User: The target is a cupin domain-containing protein from a Deltaproteobacteria bacterium.

Target sequence: MIVRNLNDPEVIRTSYIAHGGALARMVMTSSFLQGMEFLAYAILPPGHEIEEHIDPVEEIYFVLKGRGIMRVEDDEREVRERDAIWIPAGSAHSLRNHTQEKMEILVIAAYPRRR

Starting binder sequence: MDRDKKKQTAGFSKKELKKLYREFARMLGEEGRLLALAVLANPEDYTEEALEAAKEVLKEEFGIKIQ

Computed backbone of the complex, before any changes:
Amino acid sequence: MIVRNLNDPEVIRTSYIAHGGALARMVMTSSFLQGMEFLAYAILPPGHEIEEHIDPVEEIYFVLKGRGIMRVEDDEREVRERDAIWIPAGSAHSLRNHTQEKMEILVIAAYPRRR
Amino acid sequence: MDRDKKKQTAGFSKKELKKLYREFARMLGEEGRLLALAVLANPEDYTEEALEAAKEVLKEEFGIKIQ
């Protein structure tokens, strides 16, 4: 069993700015994950955006706190605390914090299954 | 979410990166301080511009001198 806390020094030192707008931390990675690529934590400050991009992995964004405008391809809607958003691999996506409060999410990523 | 830190900062000037790190410092406080420290803890993952910007923000916003 491996347990990691967001405040562990080894997690904190992974901090970086993702896609121009989010502070991201890698909580768990493929260094030991067997089917998943990572579990990340991200903070999106007021008015900031995870800018549109494409990943080779599928992702789930789980909203821990706050609200934002989520776009996946041509679909756009407000998302809020306790929403889970599935982002298919290869889809263009973005998330904008249109509010005056910080937004916090988990990001879970895996490569699509081969079928 | 792309994990390539150098790619994330490529093409940004020191001035642009400093503005970005400063905004995170002011909006997020401790989390922004820890972000700038993490940049300096991983010099092989960043451009020289990003490293310099992080040092300046730590000094200016938090009073931390890094050599």

Reply: Every structure and binding outcome discussed here comes from computational prediction, not measurement.

User: The first round makes F24K and M27Y in the binder's second helix. Phe24 lies against target Ile17, Gly21, Ala22, Leu23, Pro45 and His48, and Met27 against the last two. Does the variant hold on as well as before?

Reply: No, it is predicted to hold on far less well, with no reliable placement on the target. Putting charged lysine on a largely nonpolar patch is a likely cause, though Tyr27 may contribute.

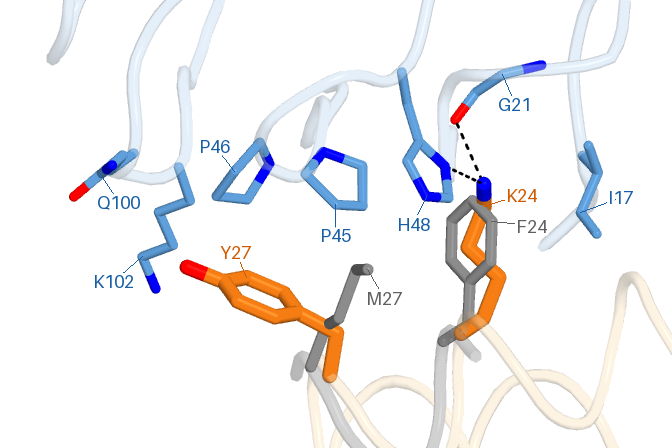
F24K and M27Y near target Ile17, Pro45 and His48, with old side chains gray, new ones orange and target residues blue. Throughout, dashed lines are the polar contacts of just the one model drawn; only those that persist from model to model count as bonds in the text.

User: Suppose L28V, E31L and Y46W go in. Binder Leu28 touches target Leu23, Ile43 and Pro45; Glu31 forms a salt bridge with target Arg25 and touches Ile43; Tyr46 grazes target Ser15 and Tyr16. What happens to binding?

Reply: Predicted binding drops sharply, and no dependable complex emerges. Valine's shorter reach and the loss of the acid facing target Arg25 could both matter.

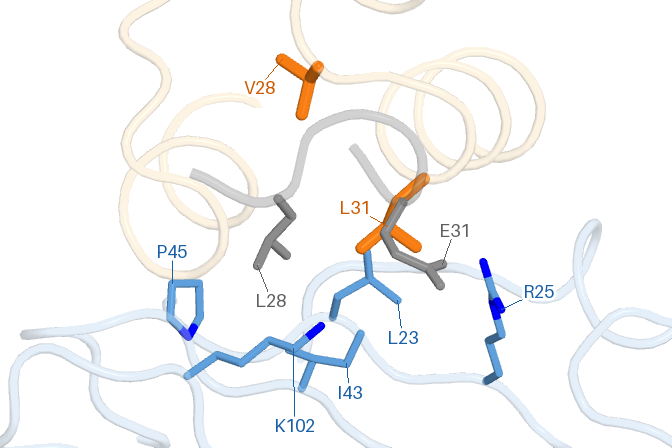
E31L and L28V, overlaid on the parent pose, near target Leu23, Arg25 and Ile43.

User: Do L20I, L28T and A38E strengthen binding? Binder Leu20 contacts target Ile17, Leu28 the same nonpolar patch, and Ala38 target Arg13 and Ser15.

Reply: No, predicted binding gets much weaker, and the binder's position is uncertain. Threonine may be too small and polar for that patch, and glutamate too large for alanine's space.

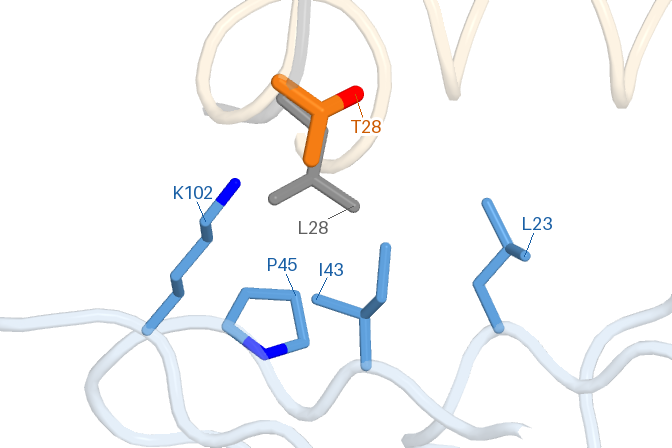
L28T, overlaid on the parent pose, near target Leu23, Ile43 and Pro45.

User: In the binder's first helix, Lys5 rests on target Tyr16, while Gln8 touches target Tyr16 and Ala18 and hydrogen-bonds to the His19 backbone. Do K5E and Q8R improve recognition?

Reply: No, predicted recognition worsens greatly. Glu5 still meets target Tyr16, but Arg8 only brushes target Ile17 and His19, without the hydrogen bond. Binder Met1, Asp2 and Arg3 also lose polar contacts, suggesting that glutamine helps steady the N-terminus.

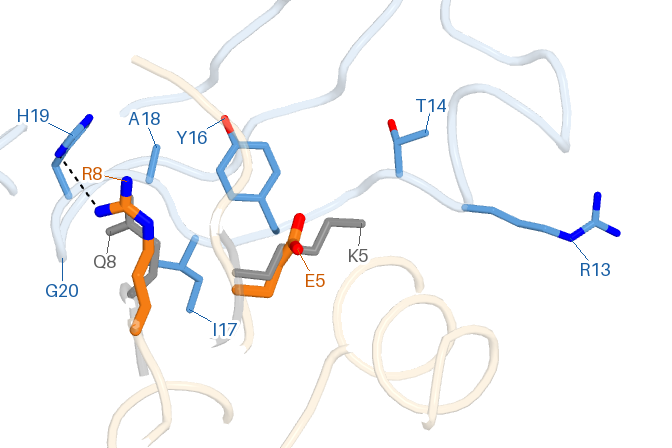
Q8R and K5E near target Tyr16, Ala18 and His19.

User: Binder Met1 sits among target Ala18, Ala24 and Val107, its backbone hydrogen-bonding to target His53, Asp55 and Glu59. Binder Leu34 touches target Ile12. With M1F and L34D, is the hold as good?

Reply: Yes, and it is predicted to be better, so this becomes the parent sequence. Phe1 keeps those contacts and adds target Met26, Phe38 and Ala42, probably filling a hydrophobic pocket more completely. Asp34 still touches target Ile12, while binder Glu31 loses its salt bridge. Neither substitution is tested alone.

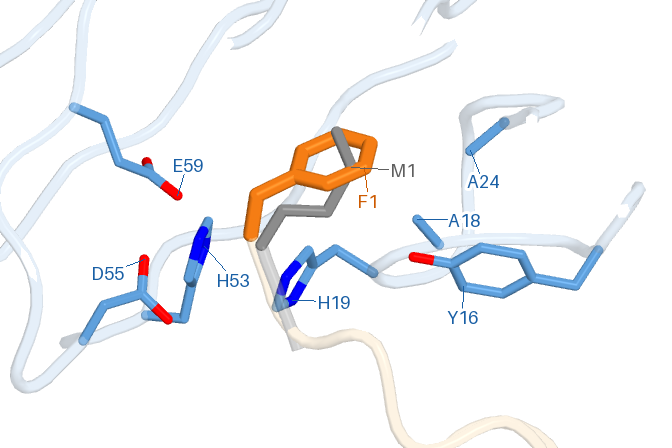
M1F near target Ala24, His53, Asp55 and Glu59.

User: What happens with R3F, E23S and E31D? Binder Arg3 lies on target Met26 and Phe38 and bonds with Glu37, Glu23 skims target His48, and Glu31 touches target Ile43.

Reply: Predicted binding increases, and all three carry forward into the parent sequence. Phe3 gives up target Glu37 but lies against Tyr16, Met26 and Phe38, a setting suited to an aromatic ring. Ser23 hydrogen-bonds to target His48, and Asp31 restores the salt bridge with target Arg25. Any of these could explain the gain.

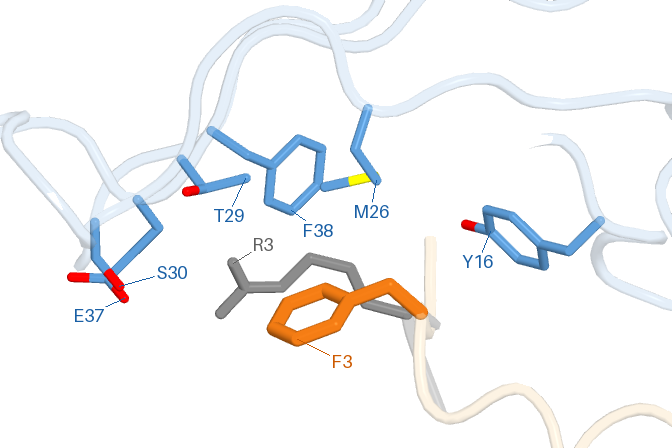
R3F near target Tyr16, Met26, Glu37 and Phe38.

User: Do F1M and A38M strengthen binding? Binder Phe1 now also reaches target His19, Ile50 and Tyr61, and Ala38 sits against target Arg13 and Ser15.

Reply: No, binding is predicted to be much weaker. Met1 keeps the backbone hydrogen bonds but loses target Ala24, Phe38, Ala42, Ile50 and Tyr61, while Met38 loses target Ser15. The pocket seems underfilled, and position 38 may be crowded.

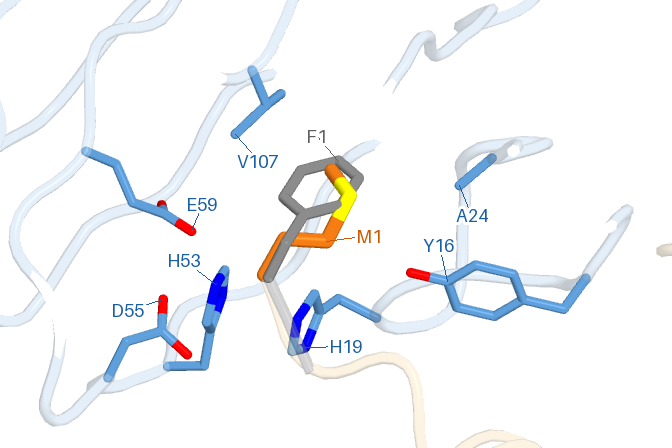
F1M near target His19, Ala24 and Val107.

User: Do Q8N and L28M improve recognition? Binder Gln8 bonds to the target's His19 backbone, and Leu28 touches target Leu23, Ile43, Pro45 and Lys102.

Reply: No, modelled recognition is far worse. Asn8, a carbon shorter, apparently cannot reach its hydrogen-bond partner. Met28 retains only target Ile43 and Pro45, so leucine's shape may matter as well as its hydrophobicity.

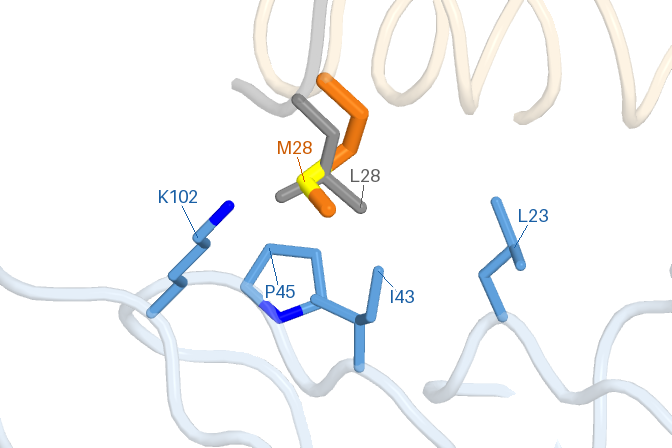
L28M near target Leu23, Ile43, Pro45 and Lys102.

User: Does the binder hold on as well with M27I, L28A and D34K? Its Met27 touches target Pro45, Leu28 covers the patch around target Ile43, and Asp34 meets target Ile12.

Reply: No, the predicted hold is far poorer, with no trustworthy docked arrangement. Alanine removes most of a hydrophobic side chain, and lysine may bring positive charge near target Arg25, but the effects cannot be separated.

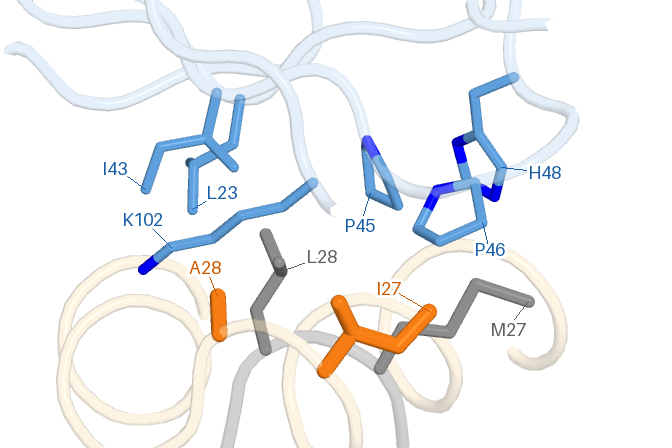
L28A and M27I near target Leu23, Ile43 and Pro45.

User: Suppose we introduce D34E, L35I and N42D. Binder Asp34 touches target Ile12; Leu35 lies on target Ser15, Tyr16, Ile17 and Leu23; Asn42 grazes target Arg13. How does binding respond?

Reply: Predicted binding decreases. Glu34 keeps target Ile12, but Ile35 loses target Tyr16, Asp42 makes no lasting contact, and binder Ala38 loses target Arg13. These conservative changes may loosen the seating of the binder's third helix.

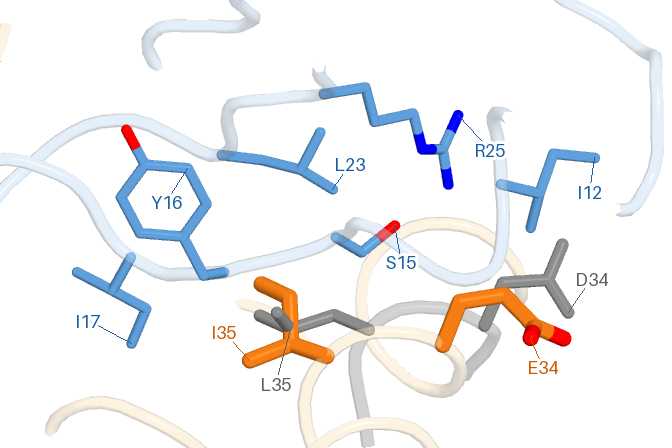
L35I and D34E near target Ile12, Tyr16 and Leu23.

User: Do Q8M, Y21R and D34N strengthen binding? Binder Gln8 bonds to target His19, Tyr21 rests on target Ile17, and Asp34 on target Ile12.

Reply: No, computed binding is much weaker, with no well-defined complex. Methionine cannot replace glutamine's hydrogen bond, and arginine puts charge beside a nonpolar residue; either might be responsible.

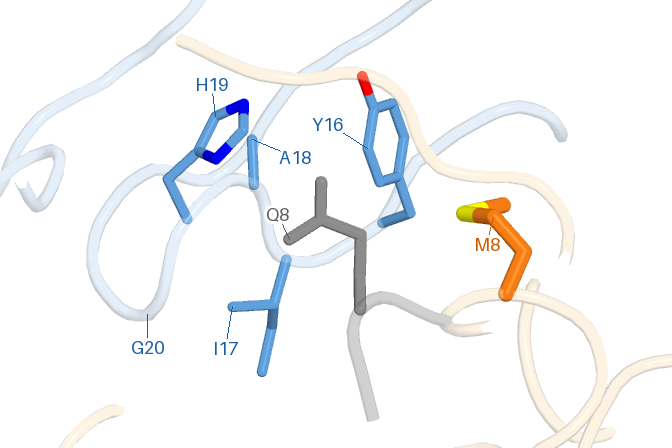
Q8M, overlaid on the parent pose, near target Tyr16, Ala18 and His19.

User: Do D34R and L35Y improve recognition? Binder Asp34 contacts target Ile12, and Leu35 spans target Ser15, Tyr16, Ile17 and Leu23.

Reply: No, predicted recognition falls steeply. Arg34 gains a hydrogen bond to target Asn7 but sits near the like-charged Arg25. Tyr35 loses target Ile17, and binder Asp2 and Lys5 lose contacts with target Tyr16. Repulsion and extra bulk plausibly shift the binder.

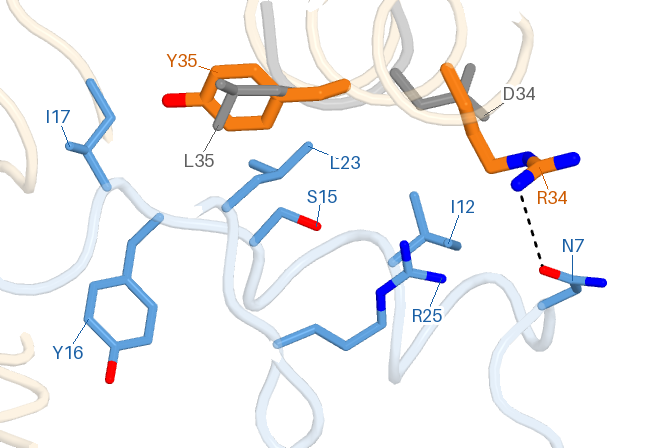
L35Y and D34R near target Asn7, Ile17 and Arg25.

User: Binder Phe1 fills the pocket, Asp31 pairs with target Arg25, and Leu35 lies over target Tyr16 and Leu23. Does a variant with F1H, D31H and L35V hold on as well?

Reply: No, it is expected to hold on far less well, and its placement is unreliable. A more polar ring for the pocket, a missing acid and a shorter hydrophobic side chain could each contribute.

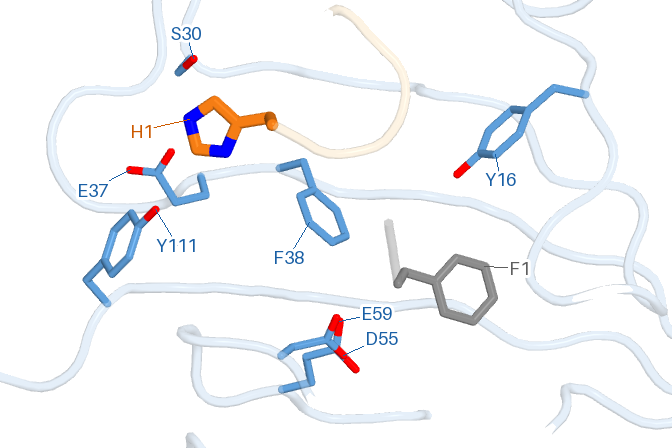
F1H, overlaid on the parent pose, near target Phe38, Asp55 and Glu59.

User: What happens to binding with D31L and A38R? Binder Asp31 contacts target Arg25 and Ile43, and Ala38 target Arg13 and Ser15.

Reply: Predicted binding decreases greatly. Leu31 only skims target Leu23 and Arg25, with no salt bridge, and Arg38 keeps just target Arg13. Binder Leu20, Leu28 and Asp34 also lose contacts, as though the helices were nudged out of place.

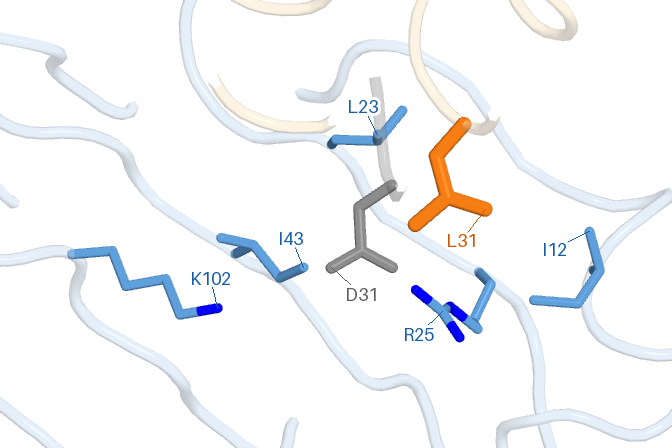
D31L near target Leu23, Arg25 and Ile43.

User: Do F24Y and A38I strengthen binding? Binder Phe24 sits between target Ile17, Leu23 and Pro45, and Ala38 against target Arg13 and Ser15.

Reply: No, modelled binding gets much weaker. Tyr24 keeps phenylalanine's contacts and adds a hydrogen bond to the target's Gly21 backbone, so its contacts don't explain the loss. Ile38 trades target Ser15 for Ile12, and bulk at that position is again a suspect.

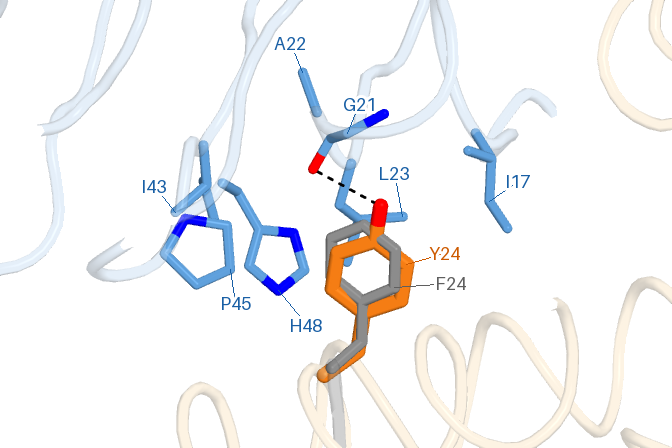
F24Y near target Ile17, Gly21 and Pro45.

User: Does pairing F1M with L28V improve recognition? Binder Phe1 occupies the pocket, and Leu28 touches target Leu23, Ile43, Pro45 and Lys102.

Reply: No, predicted recognition worsens. Met1 again leaves much of the pocket untouched, and Val28 loses target Leu23 and Lys102. The drop is smaller than with F1M and A38M, suggesting that Met38 costs more than Val28.

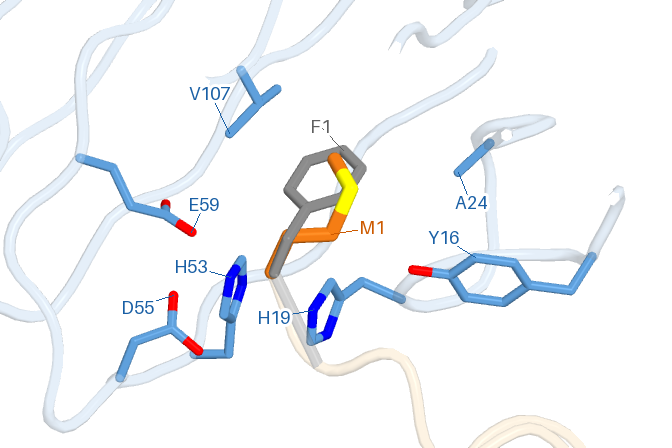
F1M near target His19, Ala24 and Val107.

User: Binder Lys5 rests on target Tyr16, Phe12 has no stable contact, and Tyr46 grazes target Ser15 and Tyr16. With K5M, F12Y and Y46Q, does the binder hold on as well?

Reply: Yes, and better still by prediction, so all three are kept. Met5 touches target Thr14 as well as Tyr16, Tyr12 brushes target Gly20 and Glu51, and Gln46 makes no steady contact. Binder Phe3 exchanges target Phe38 for Thr14, and Leu35 loses target Ile17. Nonpolar methionine may suit the tyrosine surface, though its effect isn't isolated.

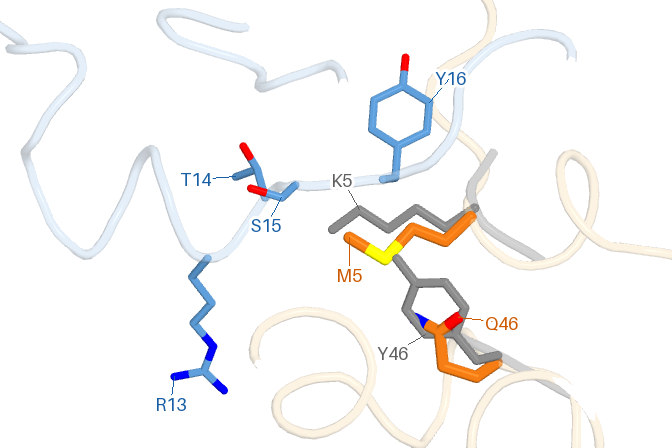
K5M and Y46Q near target Thr14, Ser15 and Tyr16.

User: Which design is best overall, and what does this target want?

Reply: That last variant is best, predicted to bind far better than the start, with a confidently modelled interface. It carries M1F, R3F, K5M, F12Y, E23S, E31D, L34D and Y46Q.

Final sequence: FDFDMKKQTAGYSKKELKKLYRSFARMLGEDGRDLALAVLANPEDQTEEALEAAKEVLKEEFGIKIQ

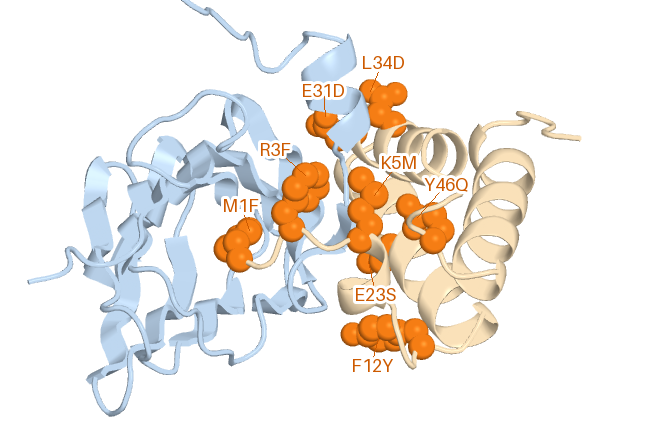
The final complex, with the target pale blue, the binder pale orange and side chains that differ from the start as orange spheres.

The predictions favor phenylalanine at binder position 1, filling the pocket while its backbone bonds to target Asp55 and Glu59. They favor nonpolar Phe3 and Met5 over target Thr14 and Tyr16, and Gln8 reaching the target's His19 backbone. Binder Phe24, Leu28 and Leu35 cover the hydrophobic surface around target Leu23, with Ser23 bonding to target His48, Asp31 pairing with target Arg25, and a small Ala38 against target Arg13 and Ser15.

They disfavor larger residues at binder position 38, positive charge at 34, removing the acid at 31, and replacing Gln8, Phe24, Leu28 or Leu35, even conservatively. Since the substitutions come in groups, each preference remains an inference.